# Nanobody design against a DUF1636 domain-containing protein

Target, a DUF1636 domain-containing protein from Alphaproteobacteria: MTAACMQGCTRSVALSVRAPGKMAYLFGETGIADVVDIVTFIEMYSASPDGDLADARPLGQLRFKAIARIPA

Starting nanobody (VHH, 126 residues): QVQLQESGGGLVQAGGSLRLSCAASGGSVSDYTMAWFRQAPGKAREFAAGITASGSTIDYEDSVKGRFTISRDNAKNTMYLQMNSLKPEDTAVYYCAANSWEIRSRIRSEDFYKYWGKGTQVTVSS

Here is the predicted structure of the unmutated complex.
Amino acid sequence: MTAACMQGCTRSVALSVRAPGKMAYLFGETGIADVVDIVTFIEMYSASPDGDLADARPLGQLRFKAIARIPA
Amino acid sequence: QVQLQESGGGLVQAGGSLRLSCAASGGSVSDYTMAWFRQAPGKAREFAAGITASGSTIDYEDSVKGRFTISRDNAKNTMYLQMNSLKPEDTAVYYCAANSWEIRSRIRSEDFYKYWGKGTQVTVSS
Repeated sequence: MTAACMQGCTRSVALSVRAPGKMAYLFGETGIADVVDIVTFIEMYSASPDGDLADARPLGQLRFKAIARIPA
Repeated sequence: QVQLQESGGGLVQAGGSLRLSCAASGGSVSDYTMAWFRQAPGKAREFAAGITASGSTIDYEDSVKGRFTISRDNAKNTMYLQMNSLKPEDTAVYYCAANSWEIRSRIRSEDFYKYWGKGTQVTVSS
């Protein structure tokens, strides 16, 4: 599983999360305020065999920042 | 898991109006990107109108723009589709649909939505 800060560690960054055989996610405009929700996302993503997280409600504001979900 | 039930369909003369309701249970309408799709006889189910979970984006298929208005009432946990200036071409089964993700580029895509109502028939006669 890979997560990367695509614009450096400023107040607003893009976040890409992917793993072999799993759906990939791209989030935009993430920052320090999203850290708790990002941790929750990584835990859910790690536990998901295909990465397809059907219920995004535990992710709070992060679910509004998803730009794309990309099938494996 | 959210459950959705449509109501408000029926028979109406061309030029008339109807308001469809999509009542939600097992989840709050404000947590879901929601949309109305419609399926005319012998045709694929097609996007009509959608609203993102945050309410930040409202989108309409071109043929209904200016005639249909999507809205939500959080206190009644219900989404609505106000349909004005109805035409025979609007005859279809109308479905409401929901997904807890907000991905603006996917609001028109049928395969984005995880939860669906059973549909309500709208028939517009000349």

Residues are numbered sequentially along each chain, without an antibody numbering scheme. All structures are predicted, and each outcome comes from comparing modelled interfaces rather than from measurement.

The target site combines helical residues (F41, R57, L59, R63, F64), strand residues (Y25, F27, I67 to R69) and loop residues (D52 to A56, A66). In the starting design, binder D31 and Y32 of CDR1 meet target R63 and R57, respectively, while binder A53 of CDR2 rests on target F64. CDR3 residues 100 to 103 run across the site. Every edit below is to the nanobody.

## CDR3 and the aromatic patch

Round 1 makes W101→I and S105→V in CDR3, and predicted binding is sharply reduced. Binder W101 starts against target Y25, F27, F41, L59 and their neighbours, and hydrogen bonds to the backbone of target L53. S105 only grazes target I67. The variant cannot be placed reliably. Isoleucine lacks both the broad ring and the NH of tryptophan, a plausible cause, though the valine may contribute.

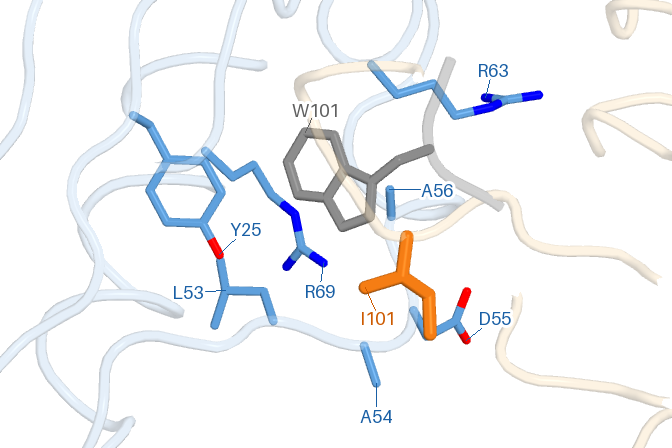
W101→I laid onto the earlier pose near target Y25, L53 and R69, with the old side chain gray, the new one orange and target residues blue. Dashes in these pictures mark polar contacts in a single prediction; only those that persist from model to model count as bonds in the text.

Round 2 pairs N99→Q with S100→Y, which is predicted to strengthen binding. Binder S100 hydrogen bonds to the backbone of target A54 and A56, whereas Y100 lies against target D55 and R57, hydrogen bonds to R57 and makes a backbone hydrogen bond to target R63. Q99 only brushes the target, much as asparagine does. Binder D31 switches its salt bridge from target R63 to R57 and gains a backbone hydrogen bond to R63. Binder Y32 loses its bond to target R57, and binder A53 leaves target F64.

An aromatic ring with a hydroxyl suits an arginine neighbour, so tyrosine is the likelier contributor, although it is not tested alone. Both edits enter the working design.

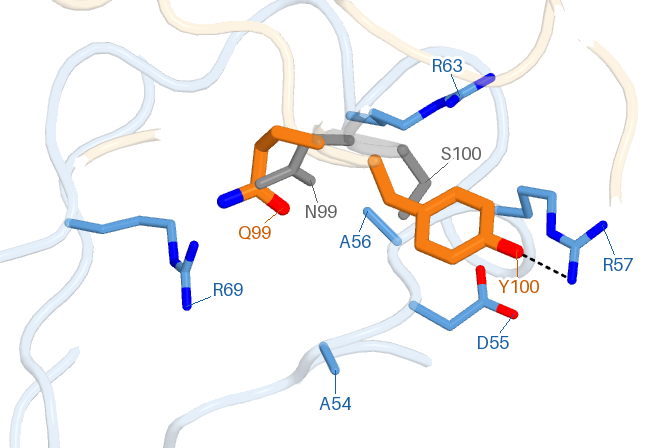
S100→Y and N99→Q beside target A54 to R57, R63 and R69.

With Y100→R and W101→M in round 3, predicted affinity is far lower. No dependable pose emerges, so any explanation rests on the earlier contacts. Arginine would bring positive charge close to target R57, and methionine, though hydrophobic, cannot reproduce tryptophan's flat face or its hydrogen bond.

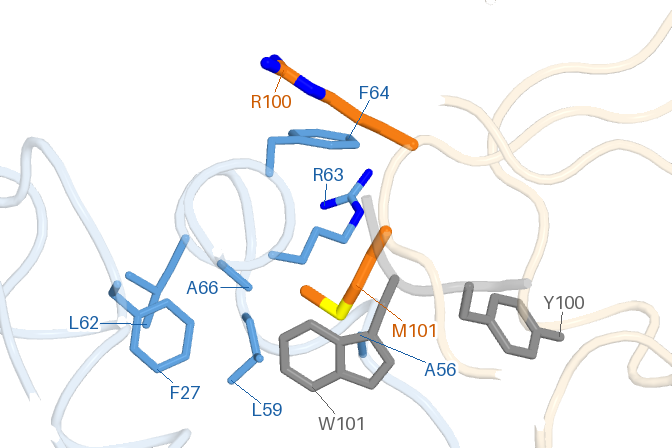
W101→M and Y100→R with target F27, L59, R63 and F64.

Round 4 tries Y100→K with I103→F and is predicted to impair binding severely. Binder I103 lies along target A66 to R69, where a rigid phenyl ring might fit poorly. Lysine gives up the tyrosine ring and, like arginine, could repel target R57. With the variant's placement uncertain, either edit could be responsible.

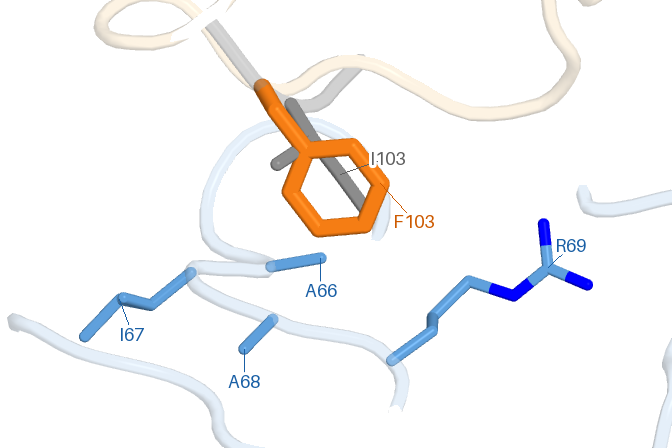
I103→F beside target A66, I67, A68 and R69.

In round 5, W101→K and K114→W leave predicted binding greatly reduced. The model finds no convincing arrangement. Lysine at 101 would put a charge among largely nonpolar target side chains, which is usually costly. Tryptophan at 114, later in CDR3, replaces a flexible lysine resting on target A54.

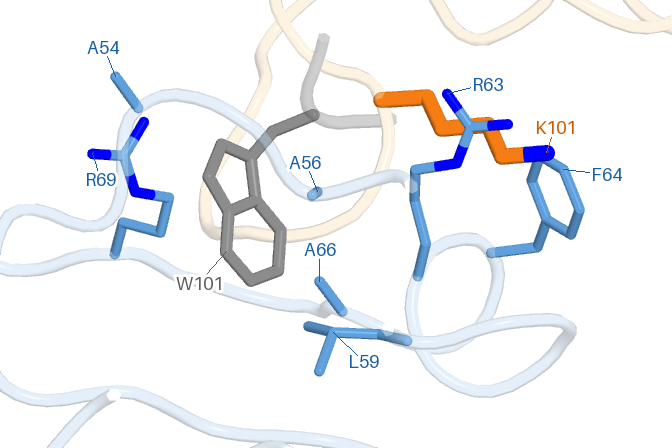
W101→K laid onto the earlier pose near target A56, L59, A66 and R69.

## Around target R57 and F64

Round 6 combines S54→F in CDR2 with Y100→R and S105→F, and predicted affinity is much lower. Binder S54 touches target F64 in the working design, so a phenylalanine could in principle pair with that ring. No trustworthy pose supports the idea, however. The two bulky additions cannot be judged apart from the loss of Y100 and its hold on target R57.

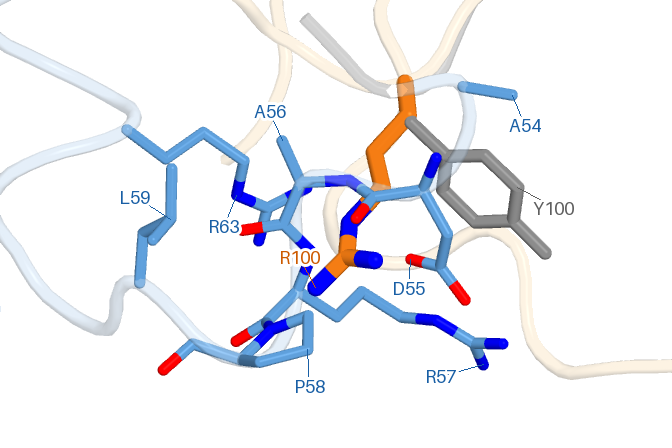
Y100→R laid onto the earlier pose near target D55, R57 and R63.

Round 7 introduces Q99→S and Y100→S, which are predicted to weaken binding substantially. Binder S100 recovers its hydrogen bonds to the backbone of target A54 and A56 but does not reach target R57, and S99 makes no lasting contact. CDR1 drifts toward its starting arrangement, with D31 pairing with target R63 and Y32 bonding to target R57, while binder S54 leaves target F64. The serine's backbone bonds apparently do not make up for what is lost.

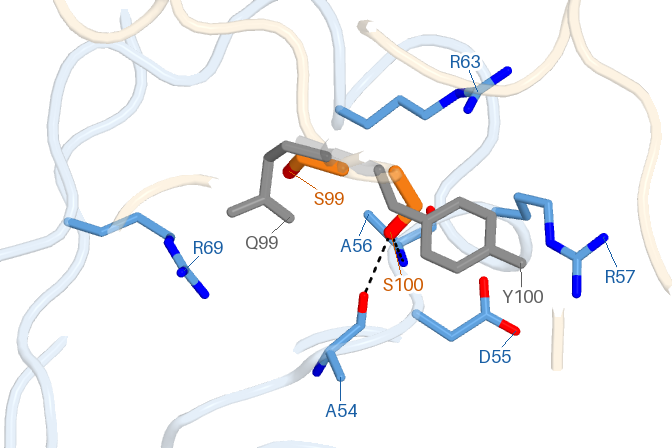
Y100→S and Q99→S with target A54 to R57, R63 and R69.

## The rim of the interface

For S105→N with Y115→R, both in CDR3, round 8 shows predicted binding steeply reduced. The original residues make only glancing contact, binder S105 with target I67 and binder Y115 with target A54, yet the variant has no reliable pose. Those contacts do not explain the result. An effect on the shape of CDR3 is possible.

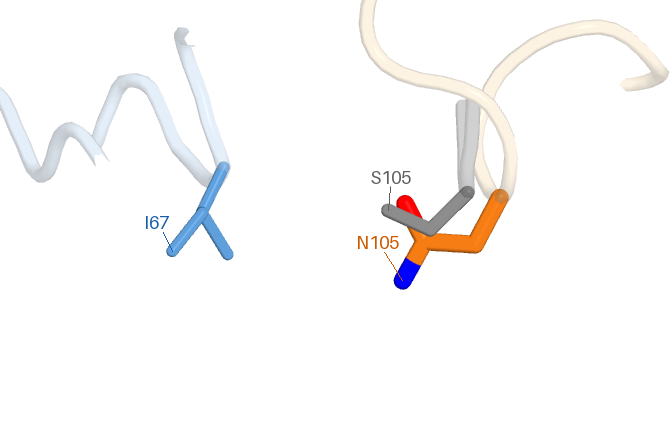
S105→N next to target I67.

Round 9 brings D31→E together with W101→N, and predicted affinity is far lower. Glutamate keeps the charge that binder D31 uses against target R57, with a longer reach. Asparagine can donate a hydrogen bond but would leave much of the target's hydrophobic patch uncovered. That looks the greater disruption, though the complex is too uncertain to confirm it.

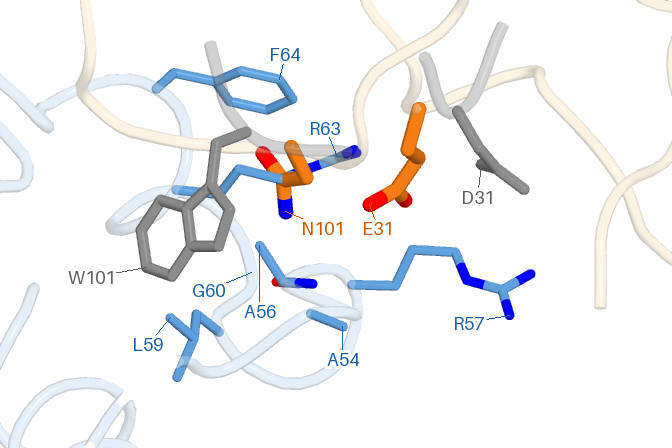
W101→N and D31→E laid onto the earlier pose near target R57, L59, R63 and F64.

Round 10 makes T52→V in CDR2 along with R106→M and K114→R in CDR3, and predicted binding is improved. Binder R114 keeps the contact with target A54 and adds a salt bridge to target D52, an acid well suited to its guanidinium group. M106 lightly touches target A68 and R69, and removing the arginine there may ease repulsion from R69. Binder position 52 has no consistent target contact before or after. The salt bridge is the clearest gain, but the edits are not separated, and all three join the working design.

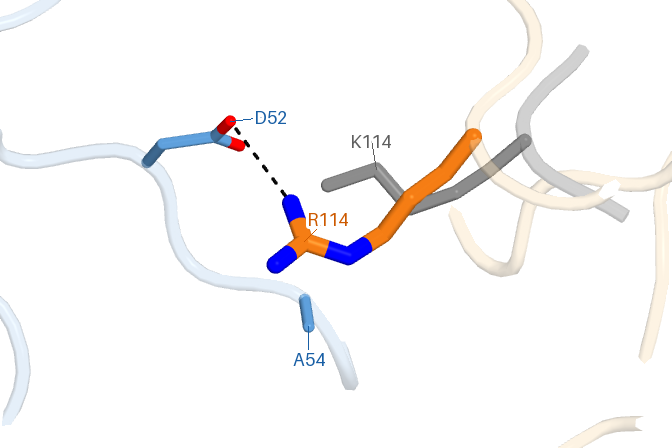
K114→R beside target D52 and A54.

Round 11, with D31→W and M106→W, is predicted to impair binding markedly. Binder W31 still lies against target R57 and keeps the backbone hydrogen bond to target R63, but it cannot form the salt bridge. W106 makes fuller contact with target A68 and R69, while binder W101 loses touch with target F41, which it reaches in the working design. Extra bulk at the rim seems a poor trade for a charge pair and a snug central fit.

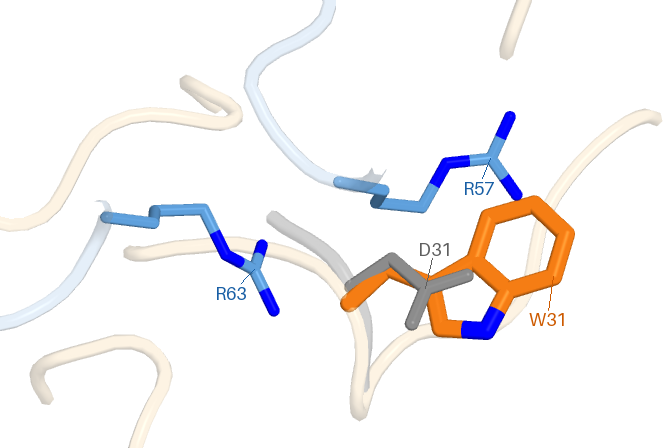
D31→W with target R57 and R63.

After E102→I, M106→L and R114→W in round 12, predicted affinity is much lower. The model cannot settle on a binding arrangement. Tryptophan at 114 necessarily forfeits the salt bridge to target D52. Isoleucine might seem suited to target F64, which binder E102 touches, but neither it nor the leucine can be assessed separately.

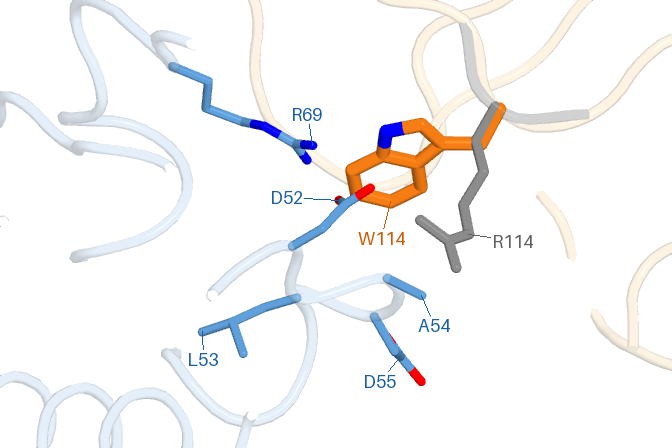
R114→W laid onto the earlier pose near target D52, A54 and R69.

## The middle of CDR3

Round 13 pairs Y100→S with E102→D, and predicted binding is reduced. Binder D102 preserves the contact with target F64 despite being shorter. S100 again bonds to the backbone of target A54 and A56, giving up the ring contact and hydrogen bond with target R57. That loss is the more visible change and is consistent with round 7.

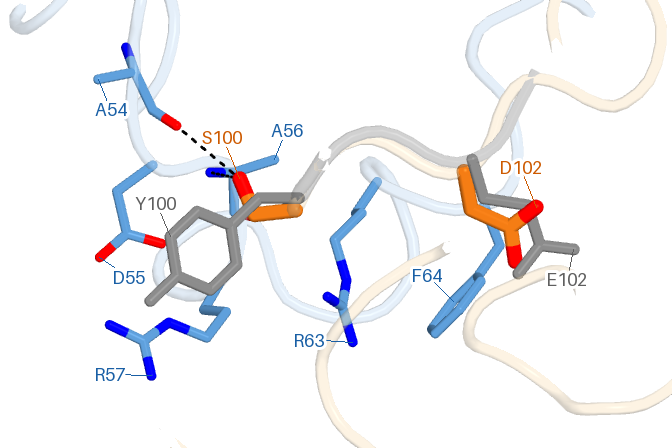
Y100→S and E102→D among target A54 to R57, R63 and F64.

Round 14 uses Y100→D with the same E102→D and is predicted to weaken binding drastically. This variant has no credible pose and differs from the previous one only at 100, so aspartate fares worse than serine in this setting. Although an acid might pair with target R57, it would also lie near target D55 and binder D31, where like charges could repel.

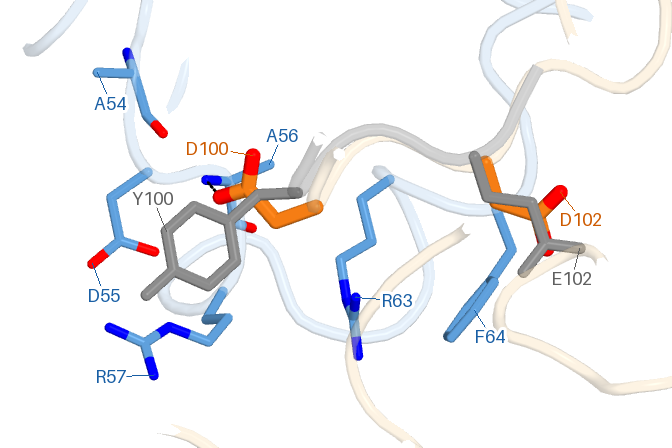
Y100→D and E102→D among target D55, R57, R63 and F64.

Round 15 applies Q99→K, W101→I and I103→M, and predicted affinity is far lower. Placement on the target is again unreliable. As in round 1, isoleucine probably cannot fill the space tryptophan occupies. Lysine also adds positive charge near target R69, and methionine replaces the branched side chain lying along target A66 to R69.

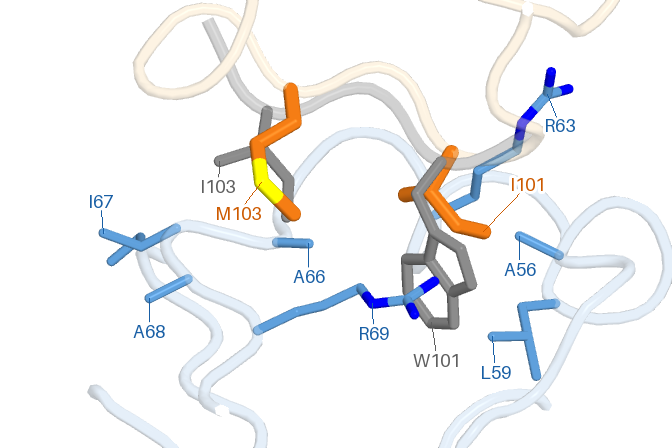
W101→I and I103→M laid onto the earlier pose near target L59 and A66 to R69.

## CDR1 and the target's arginines

D31→W with Y100→D, in round 16, is predicted to impair binding heavily. The pair removes both the salt bridge and the tyrosine that engage target R57, and no well-defined complex results. Exchanging the places of an acid and an aromatic ring does not appear to preserve their work.

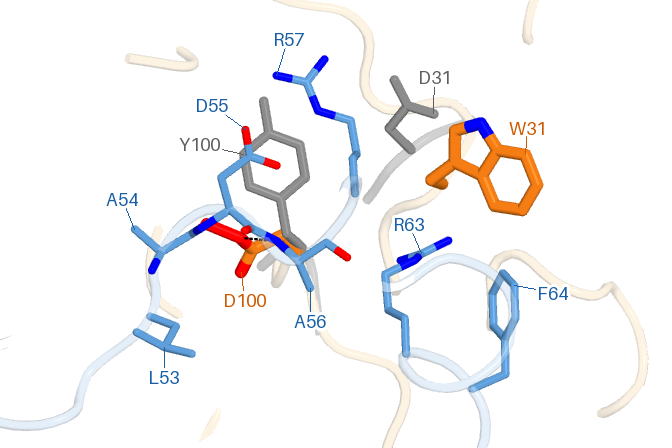
Y100→D and D31→W near target D55, R57 and R63.

Round 17 makes Y32→M and S105→D, and predicted affinity is higher. Binder M32 skims target R63 just as the tyrosine does, while D105 loses the serine's faint contact with target I67. These contacts do not account for the gain, though added negative charge may suit an arginine-rich site. Both edits are kept.

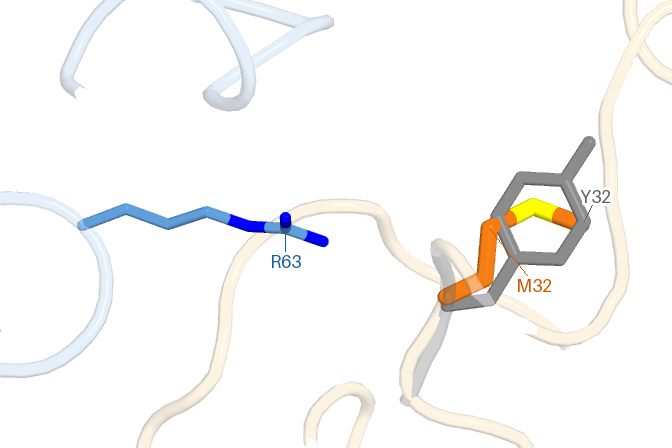
Y32→M beside target R63.

## What the target asks of a binder

The best design comes from round 17 and carries Y32→M, T52→V, N99→Q, S100→Y, S105→D, R106→M and K114→R. Its interface is modelled with confidence, and its predicted binding is greatly improved over the start.

Final sequence: QVQLQESGGGLVQAGGSLRLSCAASGGSVSDMTMAWFRQAPGKAREFAAGIVASGSTIDYEDSVKGRFTISRDNAKNTMYLQMNSLKPEDTAVYYCAAQYWEIRDMIRSEDFYRYWGKGTQVTVSS

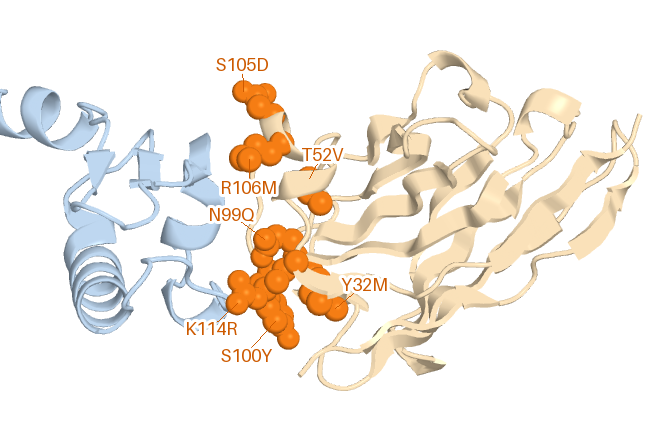
The final complex, with the target pale blue, the binder pale orange and side chains that differ from the start as orange spheres.

The predictions favor tryptophan at binder position 101, covering target Y25, F27, F41 and L59 and hydrogen bonding to the backbone of target L53. Every variant that replaces it loses a reliable pose, though each also carries other edits. Around it, they favor tyrosine at 100 and aspartate at 31 to engage target R57, and arginine at 114 to pair with target D52. Binder I103 supplies an aliphatic contact along target A66 to R69, and binder S54 and E102 meet target F64, although the needs of these positions are less well tested.

The predictions argue against shrinking the side chain at 101, putting serine or a charge of either sign at 100, and adding tryptophan at 31, 106 or 114. These cautions rest on combined edits. Binder positions 32, 52, 99, 105 and 106 all change on the way to the best design and offer room to explore, but as round 8 suggests, light contact does not make a position safe to edit.